**Notebook: nanobody variants against a Roseimaritima periplasmic protein**

Target, a periplasmic protein from Roseimaritima (possibly one domain of it): MPQLSLDECVSASLLRVCGADVVRDVRCESHEGKVTLTGSVSNREDLAMCGTVARTVPNVRSVDNQLTVADEA

Starting nanobody, the first working design: QVQLVESGGGVVQAGGSLRLSCAASGSIGRILLMAWYRQAPGNVRRLVAAITSRGRMLNYEDSVRGRFTISRDNAENTVSLQMNSLKPEDTAIYYCNVVLEDEETREFYDSWGQGTQVTVSS

Predicted starting complex, target first:
């Protein structure tokens, strides 16, 4: 079993739980347990969902949710 | 301020069912997501299921897939968790969580219930 870095674990969780349609433009980086989410999603609810999922991943100490909403009307 | 009240916990035999409910009241801002978490003794609090205000449902743990169903009632700001085919390993304190948006600042914040005990005996 390959060991995944924290940002890889978070990205895998986001894809599995939120779905590819939600996270296709989401990027994840980590540093010392702090996870930063960047990129865009379709609405504020999905933005909140990504933050919620990321903070539940083991060894994530905090989430800096910098996602934006694409094409907000 | 938003207040969350959980109900429906208790003691049940393995194979049984329980339905948890969580009602949000008070000065409710814009709710983005409602969720259920659980925490077994000696473990961290883990996401069980969530549902967004647009109706997207998430079942986070494989161990509950097909057994637990999250649902919500927007008219009453209530989220429920139907738990079927309960197993002793489902024993935990279950917490309701709501993620809200401050309409003025657009910042997200959480509110948590106090938790309700679910105990599944073999």
């Amino acid at each position: 079993m390959p060991q995944l870095s924290l940002d890889e674990c978070v990205s895998a969780s986001l894809l599995r739980v939120c779905g590819a349609d939600v996270v296709r433009d989401v990027r994840c980086e980590s540093h010392e347990g702090k996870v930063t989410l960047t990129g865009s999603v379709s609405n504020r609810e999905d933005l909140a969902m990504c933050g919620t999922v990321a903070r539940t991943v083991p060894n994530v100490r905090s989430v800096d949710n910098q996602l934006t909403v694409a094409d907000e009307a | 301020q938003v207040q969350l009240v959980e109900s429906g916990g208790g003691v049940v035999q393995a194979g049984g069912s329980l339905r948890l409910s969580c009602a949000a009241s008070g000065s409710i801002g814009r709710i983005l997501l409602m969720a259920w978490y659980r925490q077994a003794p000696g473990n961290v609090r883990r996401l069980v299921a969530a549902i967004t205000s647009r109706g997207r449902m998430l079942n986070y743990e494989d161990s509950v897939r097909g057994r637990f169903t999250i649902s919500r009632d927007n008219a009453e700001n209530t989220v429920s968790l139907q738990m079927n085919s309960l197993k002793p390993e489902d024993t935990a304190i279950y917490y309701c969580n709501v993620v809200l948006e401050d309409e003025e600042t657009r910042e997200f914040y959480d509110s948590w219930g106090q938790g309700t005990q679910v105990t599944v005996s073999s």

Residues are numbered sequentially along each chain, not by an antibody scheme. Every structure and every binding effect below is computed; nothing here has been measured.

The site on the target is mostly helical. Val17, Cys18 and Val22 lie on one stretch, and Arg44 to Thr56 supply most of the rest, with Asn43 in a neighbouring loop. Nonpolar side chains (Leu47, Ala48, Met49) sit among charged ones (Arg44, Glu45, Asp46, Arg55), so a binder has to satisfy both kinds.

The starting nanobody meets this surface with all three CDRs. In CDR1, Arg30 forms a salt bridge with target Glu45, Leu32 lies against Arg44, Glu45 and Ala48, and Leu33 covers Met49. In CDR2, Thr52 and Arg54 sit near Glu45, Arg56 pairs with Asp21 and Asp46, and Leu58 touches Val17 and Met49. In CDR3, Glu101 pairs with Arg44, Asp110 pairs with Arg55, and Phe108 rests on Arg44, Leu47 and Ala48. The backbone of Arg106 hydrogen-bonds to Arg44. Framework residues Tyr37, Leu47 and Tyr60 reach target Thr56.

1. The first variant is R30L + R54K, in CDR1 and CDR2. It is predicted to weaken binding, so the working design is unchanged. Binder Arg30 had a salt bridge with target Glu45; Leu30 has no lasting contact. Lys54 stays against Glu45 but leaves Asn43, and the unchanged Thr52 loses Met49. The missing charge pair at position 30 is a likely cost, though the two mutations are not separated.

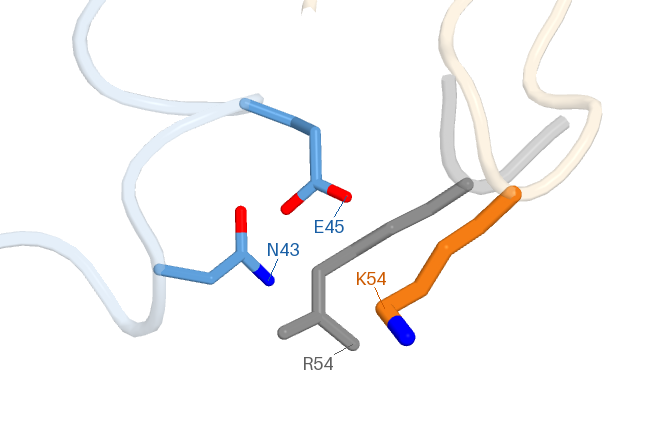
R54K, with the old side chain in gray, the new one in orange and target residues Asn43 and Glu45 in blue. Throughout, dashed lines are the polar contacts of just the one model drawn; the discussion ignores those that don't recur across predictions.

2. Two CDR2 mutations, T52S + R56K, make up this variant. Predicted binding is essentially unchanged, and the working design stays as it was. Ser52 keeps Glu45 but drops Met49. Lys56 keeps Met49 but gives up the salt bridges Arg56 made with target Asp21 and Asp46, along with its contact to Val22. Those charge pairs seem to contribute little here, since losing them brings no clear predicted penalty.

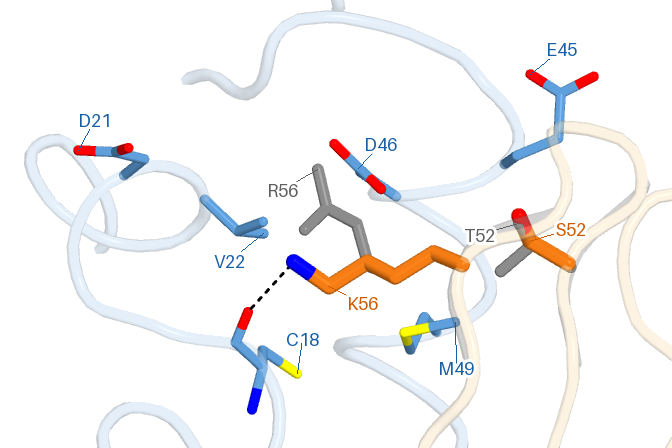
T52S and R56K, shown with target residues including Glu45, Asp46 and Met49.

3. Here CDR1 takes two aromatic residues, R30F + L33F. The pair is predicted to weaken binding and is not carried forward. Phe33 gains ground, touching Ala48 and Thr52 as well as Met49, but Phe30 has no lasting contact where Arg30 had paired with Glu45. Around them, binder Leu32 loses Ala48, Thr52 loses Met49 and Arg54 loses Asn43, while Glu101 gains contact with Arg44. As an inference, the wider reach of Phe33 does not repay the lost charge pair and the disturbed neighbours.

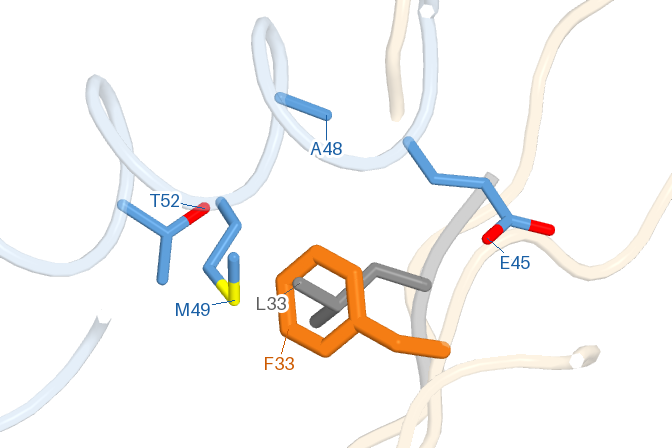
L33F beside target residues Ala48, Met49 and Thr52.

4. A single CDR3 mutation, F108L, is tested. It is predicted to strengthen binding and becomes the working design. Leu108 still covers target Leu47 and Ala48 but no longer touches Arg44. Meanwhile binder Tyr37 and Asn97 each gain a hydrogen bond to Arg55, and Val99 comes to rest on Ala48. The smaller side chain may give its neighbours room to settle closer, a plausible reading of one lost contact against three gained.

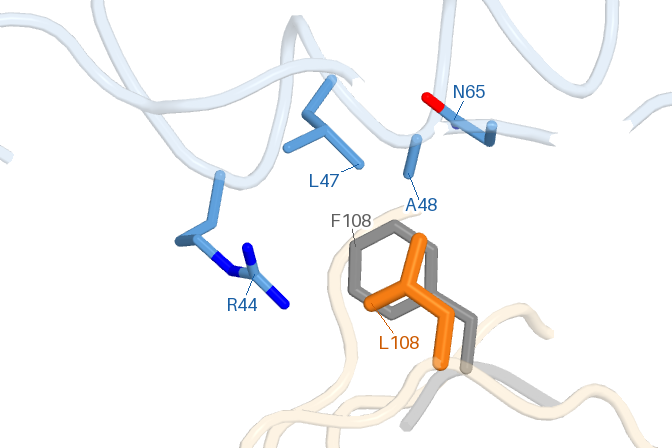
F108L near target residues Arg44, Leu47 and Ala48.

5. R54L + E101H changes one residue in CDR2 and one in CDR3. Weaker binding is predicted, and the working design keeps Arg54 and Glu101. Leu54 still touches Asn43 and Glu45 but cannot keep the salt bridge with Glu45. His101 replaces the salt bridge to target Arg44 with a hydrogen bond, and the backbone hydrogen bond from binder Arg106 to Arg44 disappears. Losing a full negative charge opposite Arg44 probably hurts, but the share due to each mutation is unknown.

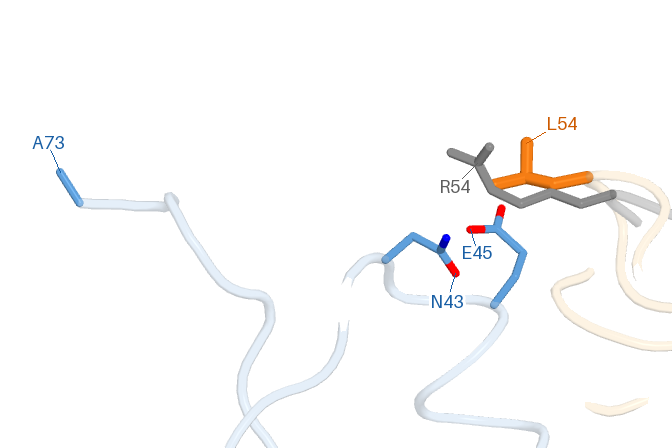
R54L with target residues Asn43 and Glu45.

6. Four mutations are combined: L32Y + R54N + V99I + D110E. Together they are predicted to strengthen binding, and all four enter the working design. Tyr32 lies against target Arg44 and Glu45, giving up Ala48. Asn54 keeps Glu45 without a salt bridge, Ile99 stays on Ala48, and Glu110 preserves the pairing with Arg55. Elsewhere, binder Leu47 reaches Thr52, and the Arg56 side chain trades its salt bridges with Asp21 and Asp46 for hydrogen bonds to the backbone of Val17 and Cys18. Thr52 loses Met49. Tyr32, both aromatic and polar, plausibly suits the charged pair beneath it, but no single mutation can claim the gain.

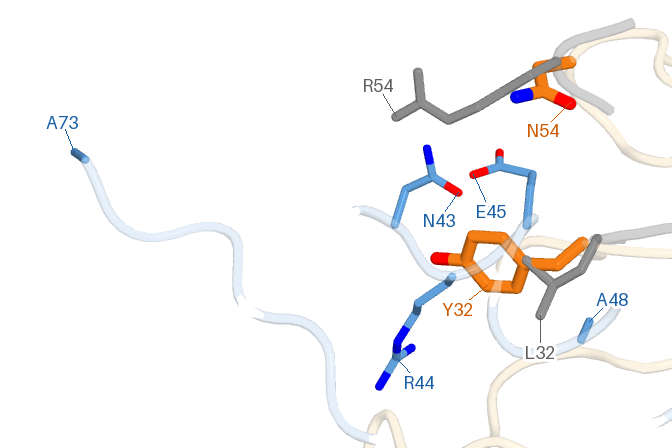
L32Y and R54N over target residues Arg44, Glu45 and Asn43.

7. This variant spans all three loops: Y32R + T52H + R56M + R106D. It is predicted to weaken binding greatly, and the working design stands. The model finds no trustworthy placement for it, so its new contacts cannot be read. What is at stake is clearer: Tyr32 on Arg44 and Glu45, Thr52 on Glu45, Arg56 on Cys18 and Met49 with its backbone-directed hydrogen bonds, and the backbone hydrogen bond of Arg106. Arg32 would bring a positive charge close to target Arg44, a possible source of repulsion, though four mutations are entangled.

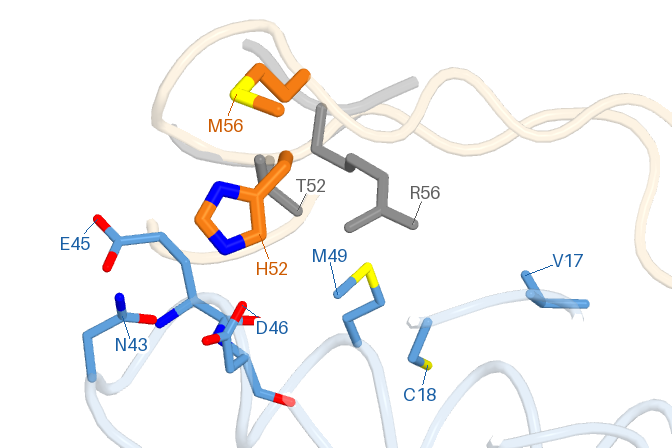
T52H and R56M, with the variant laid onto the working design's pose near target residues Glu45, Asp46 and Met49.

8. R56F + N97I replaces two polar residues with nonpolar ones. A large predicted loss of binding follows, and neither mutation is kept. Again the computed placement is unreliable. In the working design, Arg56 hydrogen-bonds to the backbone of target Val17 and Cys18 and lies against Cys18 and Met49, while Asn97 only grazes Arg55. Neither Phe56 nor Ile97 has a side chain able to form hydrogen bonds, which may matter, but the two effects cannot be told apart.

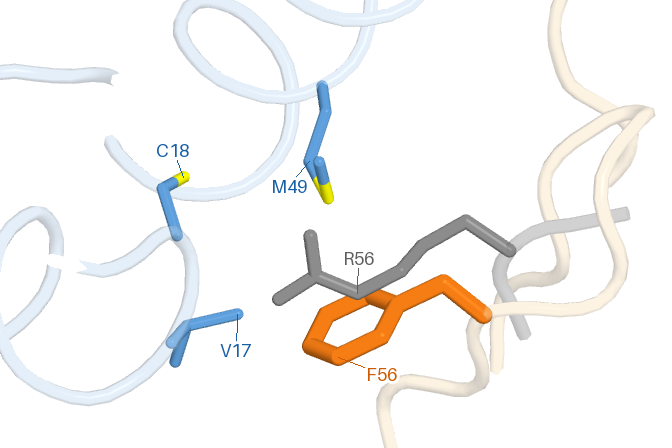
R56F near target residues Val17, Cys18 and Met49.

9. S53F + L58I alters two CDR2 positions. The pair is predicted to strengthen binding, and both mutations join the working design. Phe53 has only a marginal contact with Glu45, where Ser53 had a hydrogen bond, and Ile58 merely grazes Val17 and Met49. The gains lie elsewhere: binder Tyr32 forms a hydrogen bond with Arg44, and Ala50 and Thr52 both meet Met49. Arg56 loses its hydrogen bonds to Val17 and Cys18 and its contact with Cys18, so those are not indispensable in this setting. The direct contacts do not explain the improvement; a small resettling of the loops is one possibility.

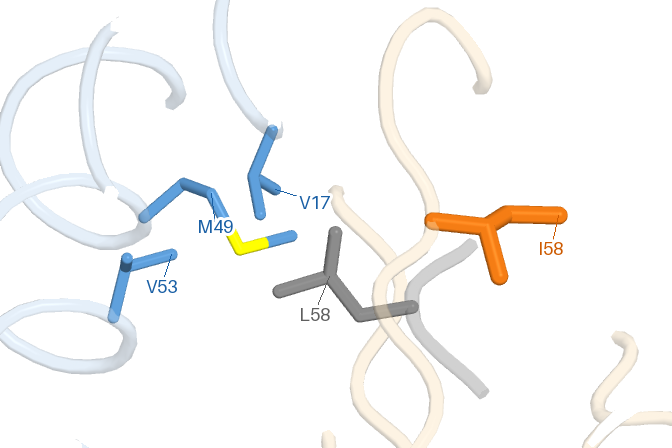
L58I beside target residues Val17, Met49 and Val53.

10. One CDR3 mutation, E107Y, is tried. Predicted binding hardly moves, and Glu107 is retained. Both Glu107 and Tyr107 make only marginal contact with target Arg44. A residue at the fringe can plausibly change charge and size with little consequence.

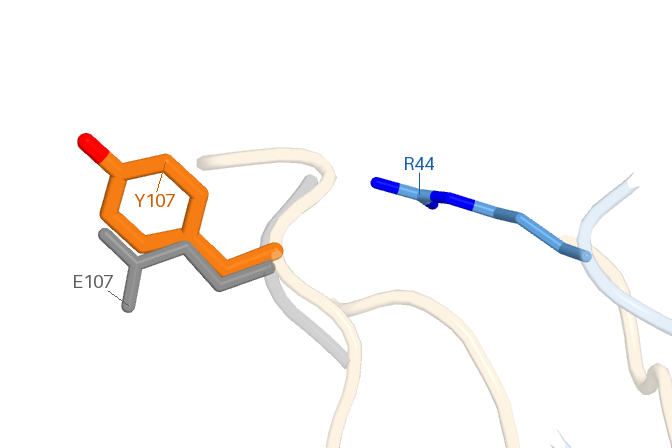
E107Y near target residue Arg44.

11. The next combination is Y32L + M57I + L100Y + E110D. It is predicted to weaken binding and is set aside. Leu32 regains Ala48 but loses Tyr32's hydrogen bond to target Arg44. Ile57 has no lasting contact, whereas Met57 had touched Cys18, Asp46 and Met49. Position 100 is idle before and after, and Asp110 still pairs with Arg55. Nearby, Ala50 and Asn59 lose Met49, and Asn59 also loses Val17; Arg56 regains Asp46 and Met49, and Ile58 settles on Met49. The shorter reach of Ile57 is one likely cost, with Y32L another candidate.

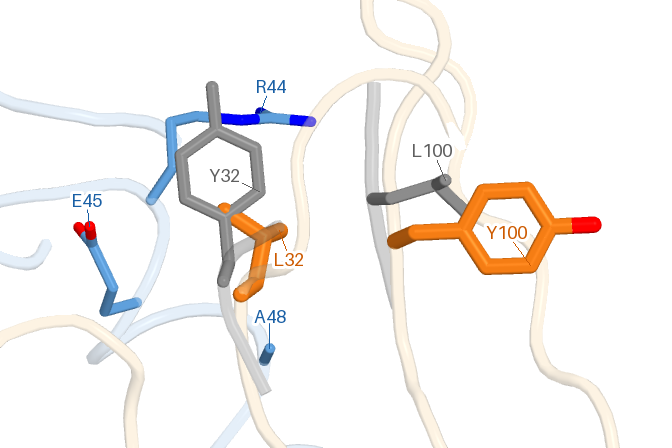
Y32L and L100Y, with target residues Arg44, Glu45 and Ala48.

12. Y32R + R106D pairs a CDR1 mutation with a CDR3 one. Binding is predicted to weaken greatly, and the working design is untouched. No dependable placement emerges. Tyr32 had touched Arg44 and Glu45 and hydrogen-bonded to Arg44, and the backbone of Arg106 had bonded to Arg44 too. As in variant 7, Arg32 would set like charges near each other, but the contribution of R106D remains unresolved.

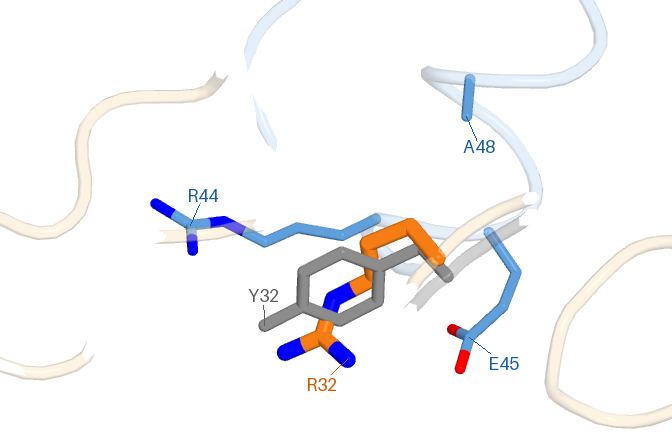
Y32R laid onto the working design's pose, near target residues Arg44, Glu45 and Ala48.

13. Four positions change at once: I51Y + F53A + I99G + L108A. A large predicted weakening results, and none is adopted. The placement is too uncertain to interpret. Before the change, Ile99 rests on target Ala48 and Leu108 on Arg44, while Ile51 and Phe53 make only slight contact with Met49 and Glu45. Stripping nonpolar bulk from positions 99 and 108 probably removes useful contact, although I51Y and F53A could also contribute.

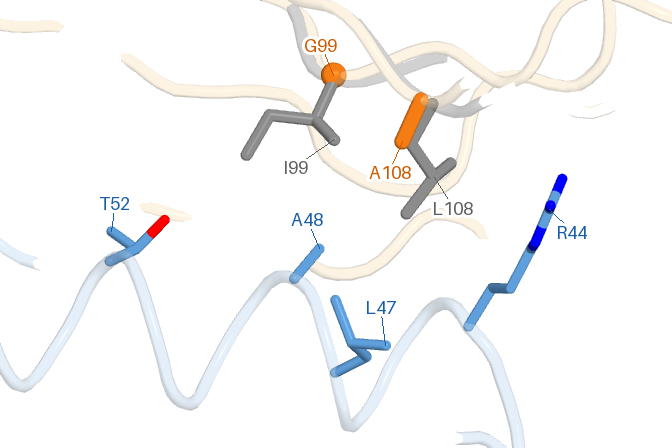
I99G and L108A laid onto the working design's pose, near target residues Arg44, Leu47 and Ala48.

14. This variant is Y32E + F53S. It is predicted to weaken binding, so Tyr32 and Phe53 remain. Glu32 still touches target Arg44 but loses the hydrogen bond and places a negative charge close to Glu45. Ser53 regains a hydrogen bond to Glu45. Repulsion between the two glutamates is a reasonable suspect, and the recovered hydrogen bond is not enough to offset the predicted loss.

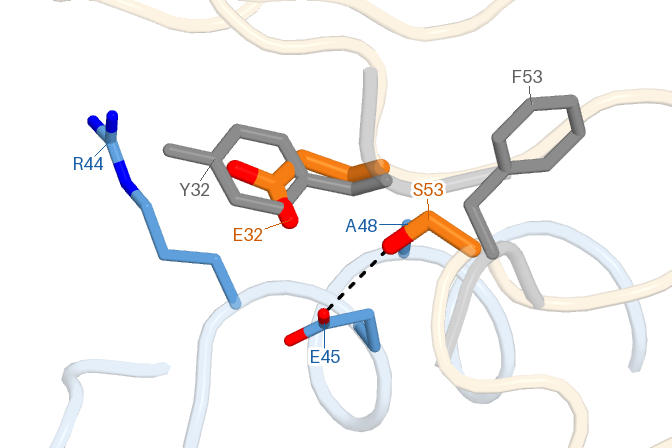
Y32E and F53S with target residues Arg44 and Glu45.

15. Position 32 is now changed alone, with Y32K. The predicted loss is large, and the mutation is rejected. The whole pose shifts: Lys32 has no lasting contact with the target, Arg30 loses its salt bridge with Glu45, and Leu108 loses Arg44. A positive charge next to target Arg44 may be what is unwelcome, and here the effect belongs to this one mutation.

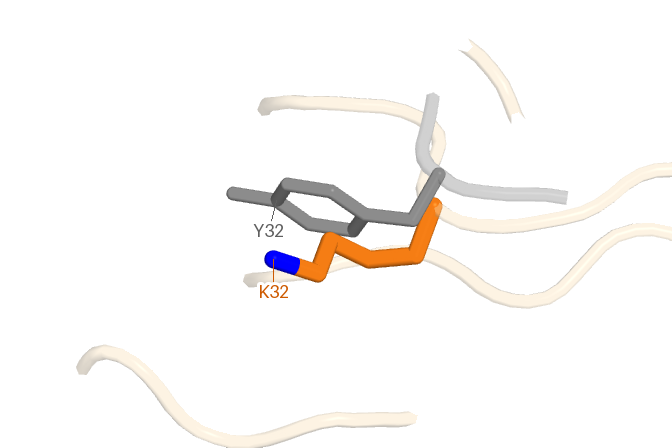
Y32K, with the old binder laid onto the new pose and no target residue close enough to be drawn.

16. L33Q puts a polar side chain in the middle of CDR1. It is predicted to weaken binding, and Leu33 stays. Gln33 still touches Ala48 and gains hydrogen bonds to the backbone of target Met49 and to Thr52, but it loses the nonpolar contact Leu33 had with Met49. The likely reading is that burying a polar group against this greasy patch costs more than the new hydrogen bonds return.

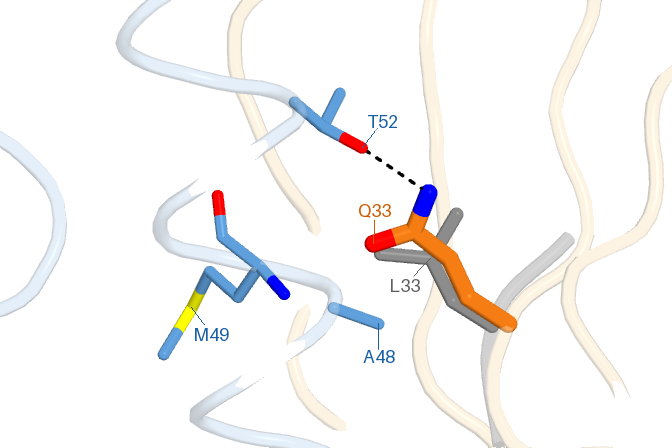
L33Q near target residues Ala48, Met49 and Thr52.

17. E104R reverses a charge in CDR3. No meaningful change in binding is predicted, and Glu104 is kept. Neither residue makes lasting contact with the target, which fits the neutral result.

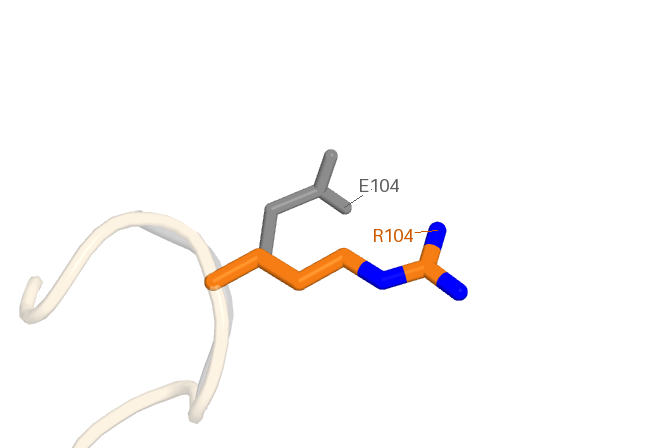
E104R, where no target residue is close enough to be drawn.

18. R30H + M57K + L108Q + E110K touches CDR1, CDR2 and CDR3. Binding is predicted to weaken greatly, and the working design holds. The modelled placement cannot be trusted. The replaced residues include Arg30, paired with Glu45; Met57, against Cys18, Asp46 and Met49; Leu108, on Arg44; and Glu110, paired with Arg55. E110K would turn that last attraction into repulsion, a probable contributor among four.

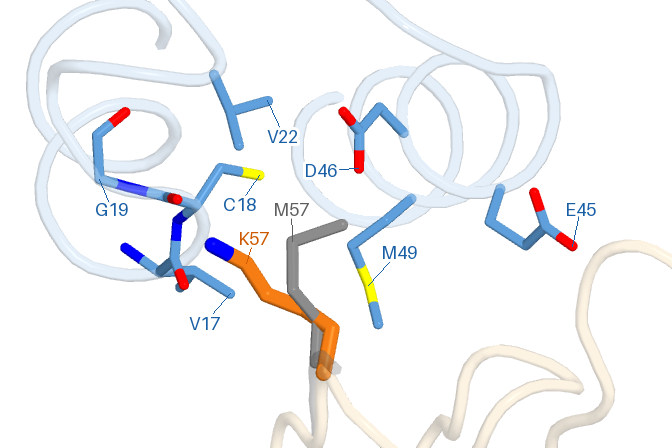
M57K laid onto the working design's pose, near target residues Cys18, Asp46 and Met49.

19. Y32E is tested without a companion. It is predicted to weaken binding greatly, and Tyr32 remains in the working design. Glu32 still lies against target Arg44 and Glu45, yet it lacks the hydrogen bond to Arg44 and brings its negative charge close to Glu45. Contact alone is evidently not enough in the model; like-charge repulsion is the likely problem.

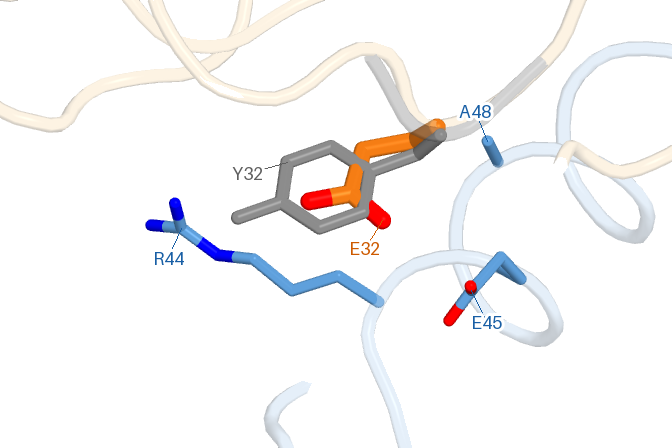
Y32E over target residues Arg44, Glu45 and Ala48.

The best design overall is the one reached at variant 9. It carries L32Y, S53F, R54N, L58I, V99I, F108L and D110E, and its predicted binding is far stronger than that of the starting nanobody.

Final nanobody: QVQLVESGGGVVQAGGSLRLSCAASGSIGRIYLMAWYRQAPGNVRRLVAAITFNGRMINYEDSVRGRFTISRDNAENTVSLQMNSLKPEDTAIYYCNVILEDEETRELYESWGQGTQVTVSS

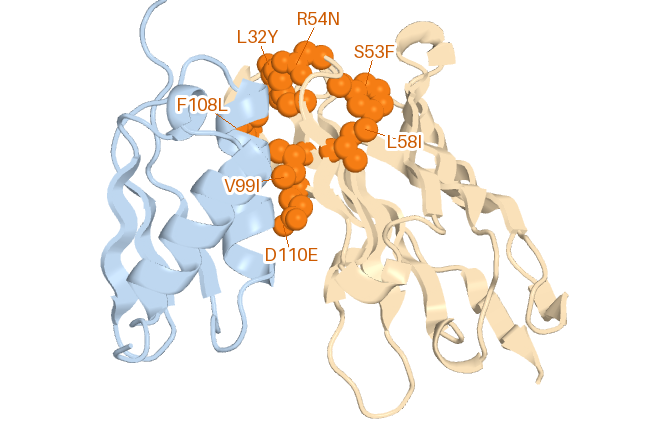
The whole final complex, target in pale blue and binder in pale orange, with side chains that differ from the start as orange spheres.

What this target wants, as far as the predictions go, is a nonpolar centre framed by well-matched charges. Position 32 gives the clearest lesson. The predictions favor Tyr, uncharged, aromatic and able to hydrogen-bond, between target Arg44 and Glu45. Lys and Glu each do great harm there on their own, and Arg appears only in combinations that fail badly; any charge at this spot sits near a like one.

Around it, the predictions favor keeping Arg30 opposite Glu45, Glu101 opposite Arg44, and an acid at 110 opposite Arg55, where both Asp and Glu hold the salt bridge. Every variant that replaces Arg30 or Glu101 is predicted to be weaker, though always alongside other mutations. The charge at position 54 looks dispensable, since Asn54 belongs to an improved combination.

For the nonpolar centre, the predictions favor Leu at 33, against Ala48 and Met49; Gln is worse alone, and Phe is worse when paired with R30F. Leu at 108 is better than Phe, while Ala and Gln occur only in failed combinations. Ile99 on Ala48 and Met57 near Cys18 and Met49 also look worth keeping, with less certainty. Position 56 tolerates Lys alongside T52S, but Met and Phe there appear only in variants that fail badly. Positions 104 and 107 have little influence and may suit changes made for other reasons. Above all, avoid placing like charges beside Arg44, Glu45 or Arg55, and avoid trading nonpolar contact with Met49 for polar groups.